# Mutating a minibinder against ribosomal protein uL14

Our target is bacterial uL14, a protein of the large ribosomal subunit: MIQRQSYLNVADNSGAKKVQMIGIPYALRQYVSVGDVVTVTVKEATPNGAAKKGKVYRAVVVRVAKELKRSDGSYIKFDDNAVILLNQYGESLGTRILGPIAREVRNRGFTKIASLAAEVV

Our starting design is an 88-residue minibinder: SPGKPPPAVPAAELRAQLEGTGRRARLLVRKGEVPLERLIEFIEDFIEFLEDALKNDDYEDDREFQRFLRRMLREMRRLLRRVERMAQ

Backbone model:
Amino acid sequence: MIQRQSYLNVADNSGAKKVQMIGIPYALRQYVSVGDVVTVTVKEATPNGAAKKGKVYRAVVVRVAKELKRSDGSYIKFDDNAVILLNQYGESLGTRILGPIAREVRNRGFTKIASLAAEVV
Amino acid sequence: SPGKPPPAVPAAELRAQLEGTGRRARLLVRKGEVPLERLIEFIEDFIEFLEDALKNDDYEDDREFQRFLRRMLREMRRLLRRVERMAQ
Repeated sequence: MIQRQSYLNVADNSGAKKVQMIGIPYALRQYVSVGDVVTVTVKEATPNGAAKKGKVYRAVVVRVAKELKRSDGSYIKFDDNAVILLNQYGESLGTRILGPIAREVRNRGFTKIASLAAEVV
Repeated sequence: SPGKPPPAVPAAELRAQLEGTGRRARLLVRKGEVPLERLIEFIEDFIEFLEDALKNDDYEDDREFQRFLRRMLREMRRLLRRVERMAQ
């Protein structure tokens, strides 16, 4: 199976393992960054999880693998590209966030989501 | 149906996003500024999503949305064949 560039890891415990962004053409992918909301479809999921394979969710980007320069001159880079899934009310579909998330998630107003993370960098 | 939770993304919201995606795909083909191989991948991913959405039980009872999905799918398949010929 050839993995497309639009696939993202899932950093929550919703049961979703791999998701695919829709509507983001190749030329615009470099502008999708932490704190953005994207629409995804679930490509892989555990049985009996809150997230279901084939279902459509909004998701918040919480980690990106490329370097992001911050206004103070520092930069941040993660090991992967990851999102967390949202329910219909904009709340985390899962109950916990796995691994660190970018501080920009909180700064963009996702305070409840950021509180689920053990580490905000 | 009774007892079925509403979808996380309502059909009307998803339709608006898919309409925008379709406009974007057609614009990118017309402008010719994106490598054709990447454009093919984008359209193929979009077609795959449309096919999955047709089978998604969250939307299967929405007759107008189903009709929209089939129309969009026909349009995108036509667009894909056109781009594939351009890439030969």

Every structure and outcome we will see is computed, and no affinity has been measured.

Let's get our bearings. The binder lays two helices and their neighboring loops across a site made mostly of strands and loops. In the middle, binder Phe49 rests on target Ile22, Thr41 and Val56, while binder Phe42 covers target Ile24 and Pro25. Around them, acidic binder residues pair with the target's Arg4, Lys43, Lys55 and Arg58.

All mutations are in the binder. We compare each mutant with the parent sequence, meaning the best design up to that point.

## P10W and D57I

We begin in the loops, where Pro10 grazes target Arg58 and Asp57 forms a salt bridge with target Lys55. This pair is worth a look because it is predicted to impair binding severely. The model finds no reliable way to place the mutant on the target. Isoleucine cannot make the salt bridge, and losing proline may loosen the loop, but we cannot separate those effects.

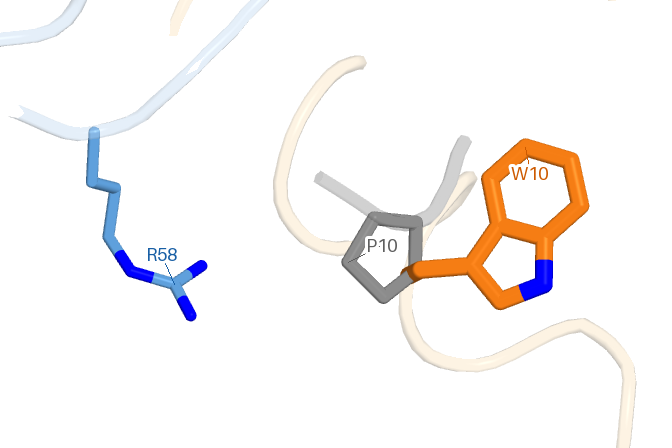
P10W is overlaid on the parent's pose near target Arg58, with the old side chain gray, the new one orange and target residues blue. Dashes in these pictures mark polar contacts in a single prediction; the discussion ignores those that don't recur across predictions.

## P35Y and N56D

Both of these loop residues make only light contact, Pro35 with target Tyr26, and Asn56 with target Gly54, Lys55 and Val56. What the two mutations produce, in the prediction, is tighter binding, so this mutant becomes the parent sequence.

Tyr35 has no lasting contact with the target. Asp56, however, packs against target Lys55, forms a salt bridge with it and hydrogen bonds to the backbone of target Val56. Aspartate keeps roughly the shape of asparagine while adding a negative charge beside a lysine. That is the likelier explanation, although neither mutation is tested alone. Other contacts also change: binder Glu48, for instance, gains a hydrogen bond to target Tyr7.

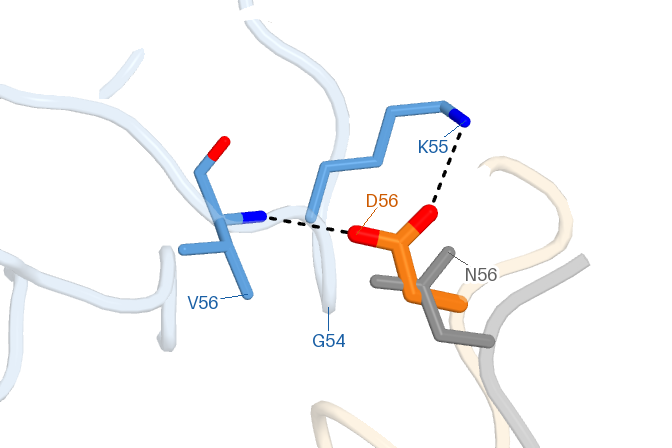
N56D is shown with target Gly54, Lys55 and Val56.

## E48M and D57E

That same Glu48, on the second helix, also has salt bridges to target Arg4 and Lys43, while Asp57 pairs with target Lys55. These mutations probably leave the binder holding the target less tightly, according to the model, so we keep the parent sequence.

Met48 only brushes its neighbors, as we might expect of an uncharged side chain among basic groups. Glu57 hardly reaches target Lys55, and binder Asp56 loses its bridge to that lysine too. Length may therefore matter along with charge in this loop.

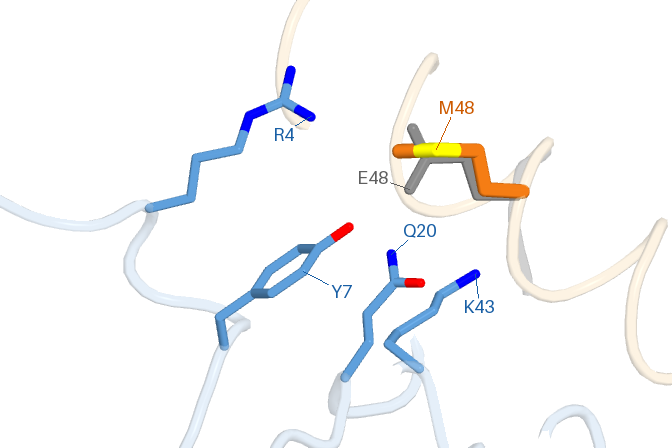
E48M is shown among target Arg4, Tyr7, Gln20 and Lys43.

## P10E and E48W

Here we change Pro10, at the edge of target Arg58, together with Glu48, the partner of target Arg4, Tyr7 and Lys43. In this mutant, the predicted interaction is greatly weakened, and no dependable pose emerges. Like methionine, tryptophan removes the charge at position 48, and it adds bulk as well. Any attraction between Glu10 and the nearby arginine is apparently too little to compensate.

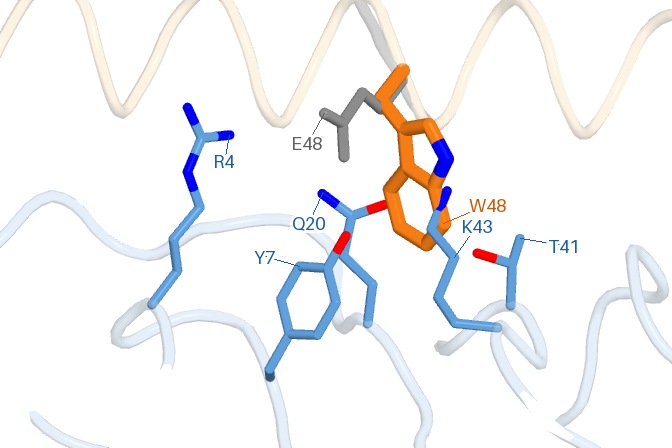
E48W is overlaid on the parent's pose beside target Arg4, Tyr7, Gln20, Thr41 and Lys43.

## A8L and L27R

Ala8, in the opening loop, packs against target Tyr57 and makes a backbone hydrogen bond to target Arg58. Leu27, on the first helix, has no regular partner on the target. Put simply, this mutant is predicted to stick about as well as before, and we stay with the parent sequence.

Leu8 keeps alanine's contacts and reaches target Gln88, but binder Pro6 loses its packing there, so perhaps one contact just replaces another. Arg27 remains unengaged.

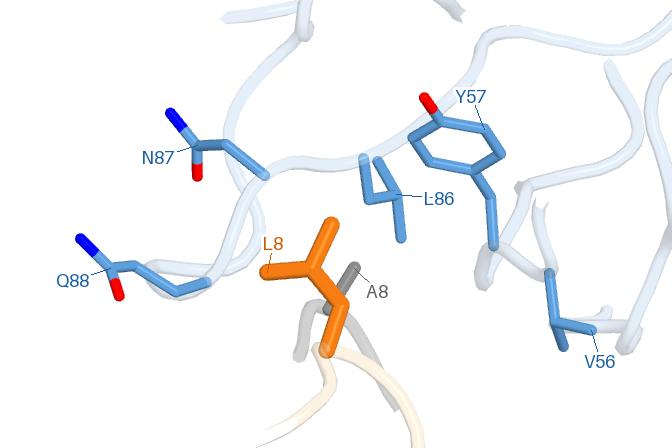
A8L is shown near target Val56, Tyr57, Leu86, Asn87 and Gln88.

## P10D and Y59V

Pro10 lightly touches target Arg58, and Tyr59, in the loop after the second helix, lies against target Val56. The pair deserves a look because it sharply impairs computed binding, leaving no trustworthy pose. Valine may be too short to stand in for the tyrosine ring. Notice also that tryptophan, glutamate and aspartate at position 10 all accompany large losses. Proline may be shaping the backbone, though each replacement comes with another plausible culprit.

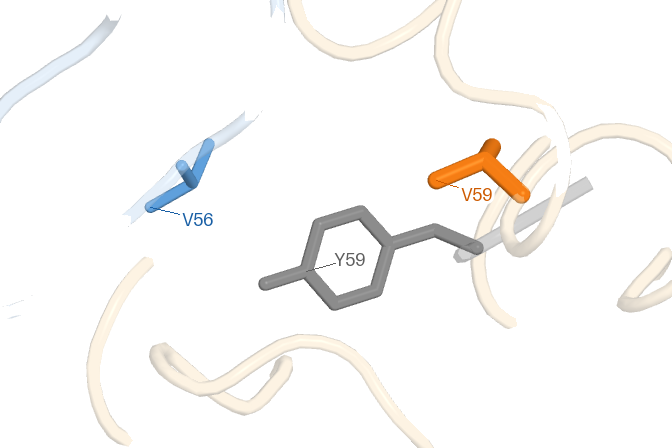
Y59V is overlaid on the parent's pose next to target Val56.

## P7S and F49H

Now to the center. Phe49, on the second helix, packs against target Met21, Ile22, Thr39, Val40 and Thr41, whereas Pro7 just skims target Gln88. What these mutations produce is much weaker predicted binding.

The binder shifts on the target. His49 hydrogen bonds to target Gln20 and still touches Ile22 and Thr41 there, but gives up the rest of the patch. Ser7 skims the surface as proline did. A smaller, more polar ring seems a poor substitute for phenylalanine's broad nonpolar face.

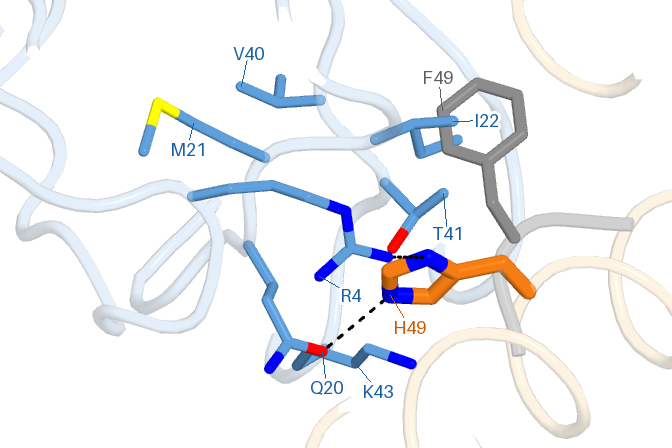
F49H is shown with target residues including Gln20, Met21, Ile22, Val40 and Thr41.

## P6E and R24M

Pro6, in the opening loop, packs against target Gln88, and Arg24, on the first helix, against target Pro25 and Leu28. The model suggests that this mutant probably binds about as tightly as the parent sequence, which we retain. Glu6 keeps only a glancing contact, and Met24 has no steady one. Since both fade at little cost, these peripheral contacts appear dispensable.

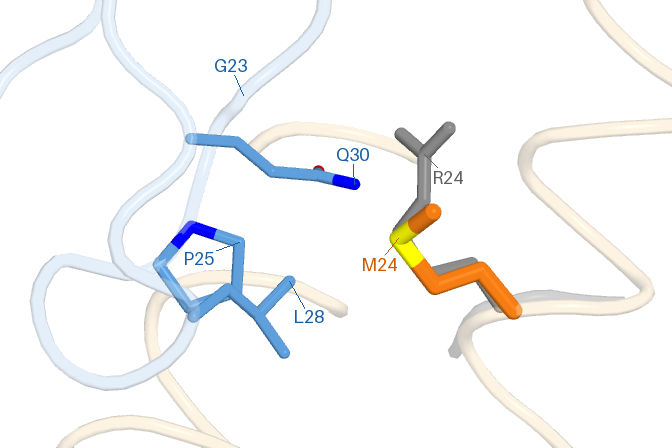
R24M is shown near target Gly23, Pro25, Leu28 and Gln30.

## E41M and D56H

Glu41, on the second helix, barely meets target Arg4. Asp56 holds target Lys55 by a salt bridge and target Val56 by a backbone hydrogen bond. In this mutant, the modelled interaction is weakened considerably.

Met41 packs against target Ile2 and Arg4. His56 packs against target Gly54 and Lys55 and bonds to the lysine's backbone, but the salt bridge disappears, as does the one from binder Asp57. New packing seems unable to repay the lost charge pairing, which fits the earlier result with N56D.

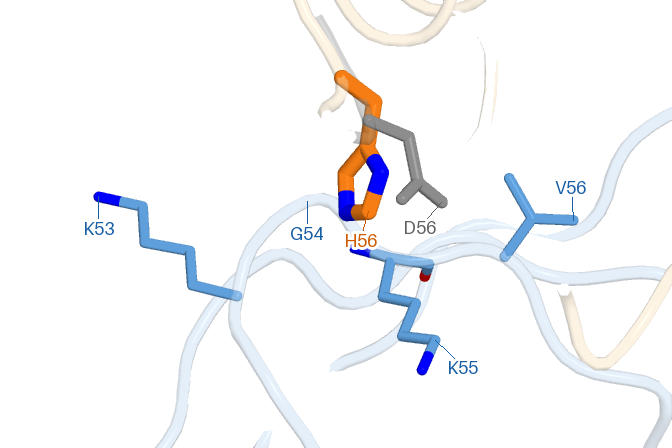
D56H is shown alongside target Lys53, Gly54, Lys55 and Val56.

## F49R and D58E

We return to Phe49, on the central patch around target Ile22, and add Asp58, another loop partner of target Lys55. Put simply, the mutant is expected to stick far less tightly. It has no convincing pose. Arginine would bring a positive charge onto a largely nonpolar patch ringed by basic residues, which seems more disruptive than lengthening an acid, although both could contribute.

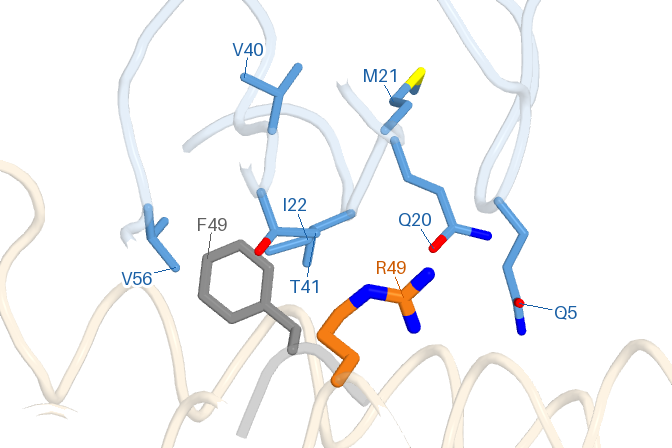
F49R is shown with target residues including Gln20, Met21, Ile22, Thr41 and Val56.

## L14I and F49I

Leu14, on the first helix, packs against target Val56, and Phe49 spans the patch from target Met21 to Thr41. These mutations are worth examining because they are predicted to impair binding, though less drastically than the previous pair.

Ile14 preserves its contact, but the pose moves and Ile49 packs only against target Ile22. Being hydrophobic is apparently not enough at position 49, since a short, branched side chain cannot cover what the ring covers.

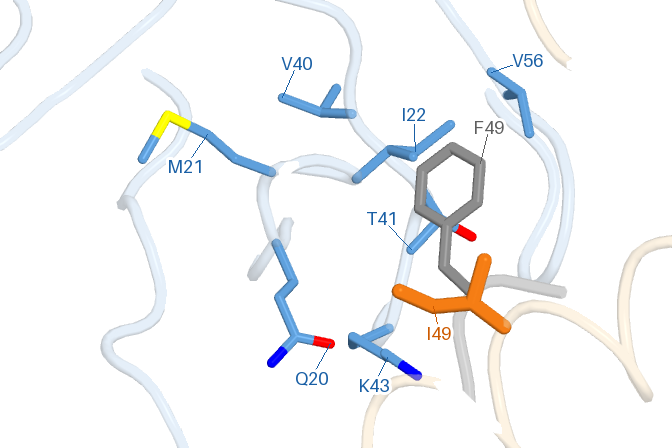
F49I is shown with target residues including Met21, Ile22, Val40 and Thr41.

## P7F and F49Y

Pro7 makes only passing contact with target Gln88, while Phe49 sits against target Ile22 and its neighbors. What we get from this pair is far weaker computed binding, with no credible placement on the target. Tyrosine adds just a hydroxyl, but a close-fitting patch may offer it neither room nor a partner. A bulky Phe7 could also disturb the opening loop.

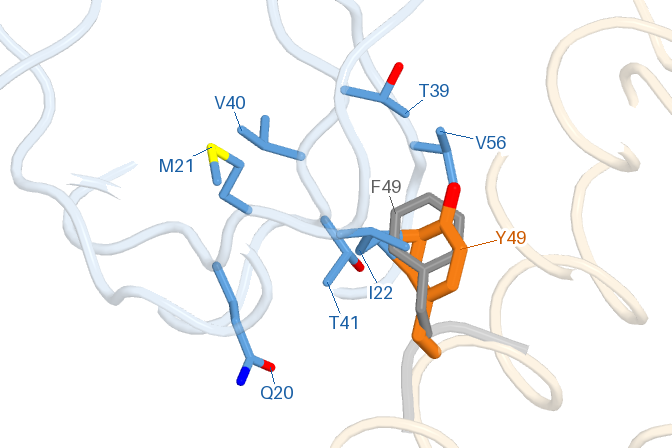
F49Y is shown with target residues including Met21, Ile22, Thr39, Val40 and Thr41.

## F46H and A53V

Both positions lie on the second helix. Phe46 has no consistent target contact, and Ala53 grazes target Val56. Going by the prediction, these mutations probably leave the binder gripping more tightly, and the mutant becomes our parent sequence.

Their own contacts do not explain it: His46 stays unengaged, and Val53 still only grazes the target. Elsewhere, binder Thr21 hydrogen bonds to the backbone of target Gly23, and binder Glu48 and Phe49 pack against target Gln20. Binder Glu44 loses its bridge to target Arg4, and binder Arg24 leaves target Leu28. Perhaps the helices settle a little differently.

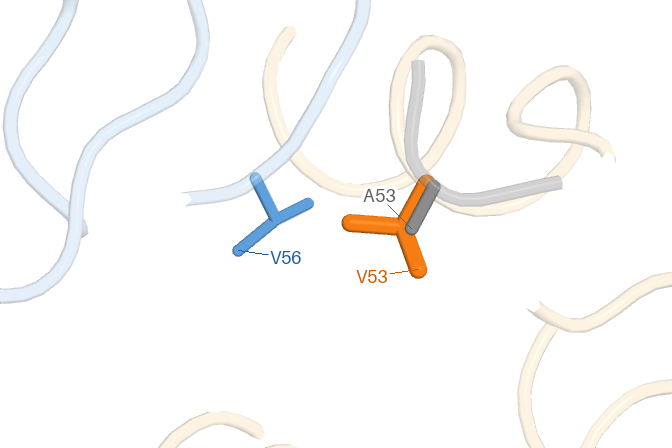
A53V is shown beside target Val56.

## E13W and F42W

Glu13, on the first helix, forms a salt bridge with target Arg58. Phe42, on the second, covers target Gly23, Ile24 and Pro25. In this mutant, the predicted interaction is severely weakened, and the model cannot settle on a pose. One tryptophan removes a charge pair, and the other may overcrowd the target loop. Either could be responsible.

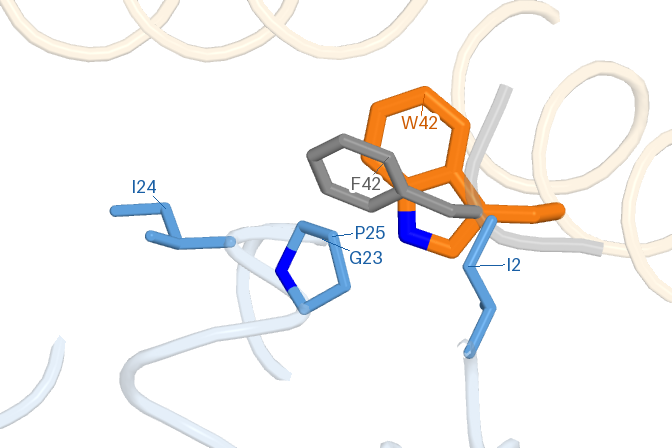
F42W is shown with target Ile2, Gly23, Ile24 and Pro25.

## L18W and R24W

On the first helix, Leu18 packs against target Ile22 and Arg24 against target Pro25. Put simply, these mutations make the binder stick much less tightly in the model.

Neither tryptophan finds a stable contact, and binder Thr21 loses its bond to target Gly23. Because methionine was tolerated at position 24 in an earlier background, the trouble is more plausibly excess bulk, or the loss of Leu18, than the loss of arginine.

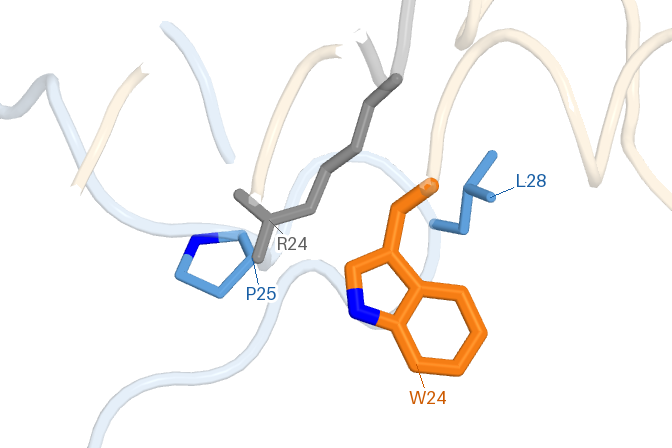
R24W is shown near target Pro25 and Leu28.

## E44R and D45K

Here two acids on the second helix turn basic. Glu44 now barely touches target Arg4, while Asp45 forms a salt bridge with it, hydrogen bonds to target Ser6 and makes a backbone bond with target Gln20. The pair merits a look because it greatly impairs predicted binding.

Arg44 has no steady partner, Lys45 packs only against target Gln5, and the binder slides, exchanging contacts along its first helix. Repulsion from target Arg4 is a reasonable explanation.

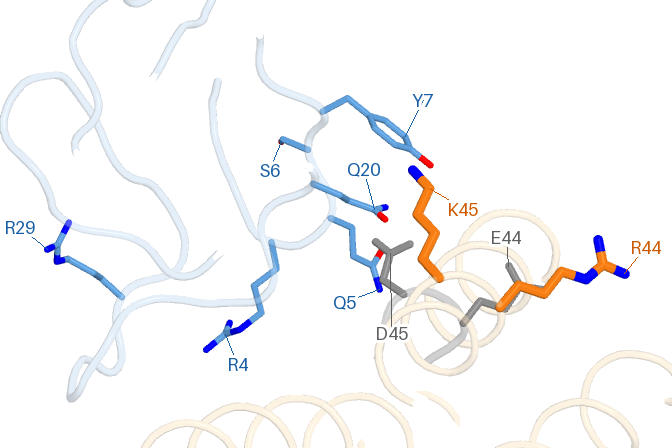
D45K and E44R are shown with target Arg4, Gln5, Ser6, Tyr7, Gln20 and Arg29.

## A8I and Y59P

Ala8 lies against target Tyr57, with a backbone bond to target Arg58, and Tyr59 packs against target Val56. What these loop mutations produce is much weaker modelled binding, without a reliable pose. Leucine was tolerated at position 8, whereas both mutants lacking Tyr59 fare badly. That points toward the missing ring, although isoleucine's branching next to the backbone could also matter.

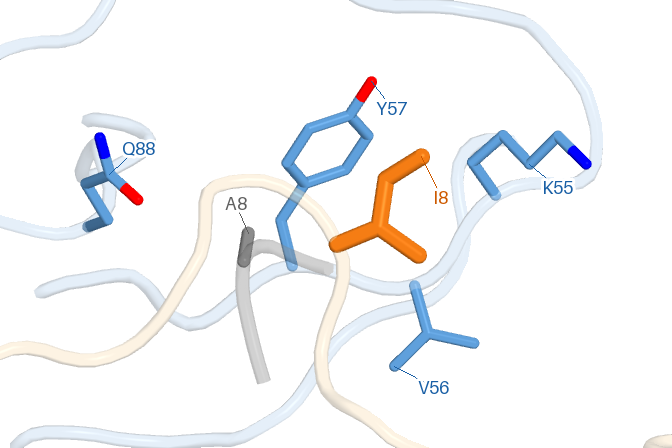
A8I is overlaid on the parent's pose near target Lys55, Val56, Tyr57 and Gln88.

## The resulting design

The best design carries P35Y, N56D, F46H and A53V: SPGKPPPAVPAAELRAQLEGTGRRARLLVRKGEVYLERLIEFIEDHIEFLEDVLKDDDYEDDREFQRFLRRMLREMRRLLRRVERMAQ

Its interface is modelled with confidence, and its predicted binding is far better than that of our starting design.

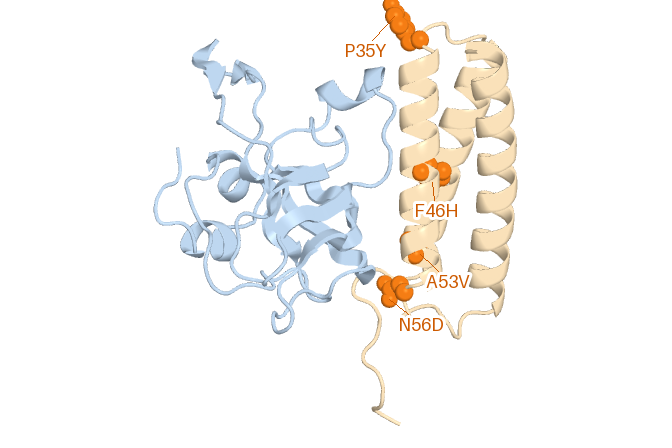
The final complex has the target in pale blue, the binder in pale orange and the side chains that differ from the start as orange spheres.

## What this target wants

Remember that the mutations come in pairs, so lessons about single positions are inferences. At the center, the predictions favor phenylalanine at binder position 49, against target Ile22 and Thr41. Every mutant with a smaller, more polar or charged side chain there does worse. They also favor keeping the packing of binder Phe42, Leu18 and Tyr59, against the target's Gly23 to Pro25 loop, Ile22 and Val56 respectively.

Around that center, they favor acids facing the target's basic residues: Asp45 and Glu48 toward target Arg4 and Lys43, short aspartates at 56 to 58 toward target Lys55, and possibly Glu13 toward target Arg58. Binder Pro10 is best retained, as are His46 and Val53, whose joint benefit seems indirect. Binder positions 6, 8, 24 and 27 tolerate some change.

Above all, the predictions favor leaving those acids negatively charged, keeping the ring at position 49 as it is, and avoiding tryptophan where a smaller side chain already fits.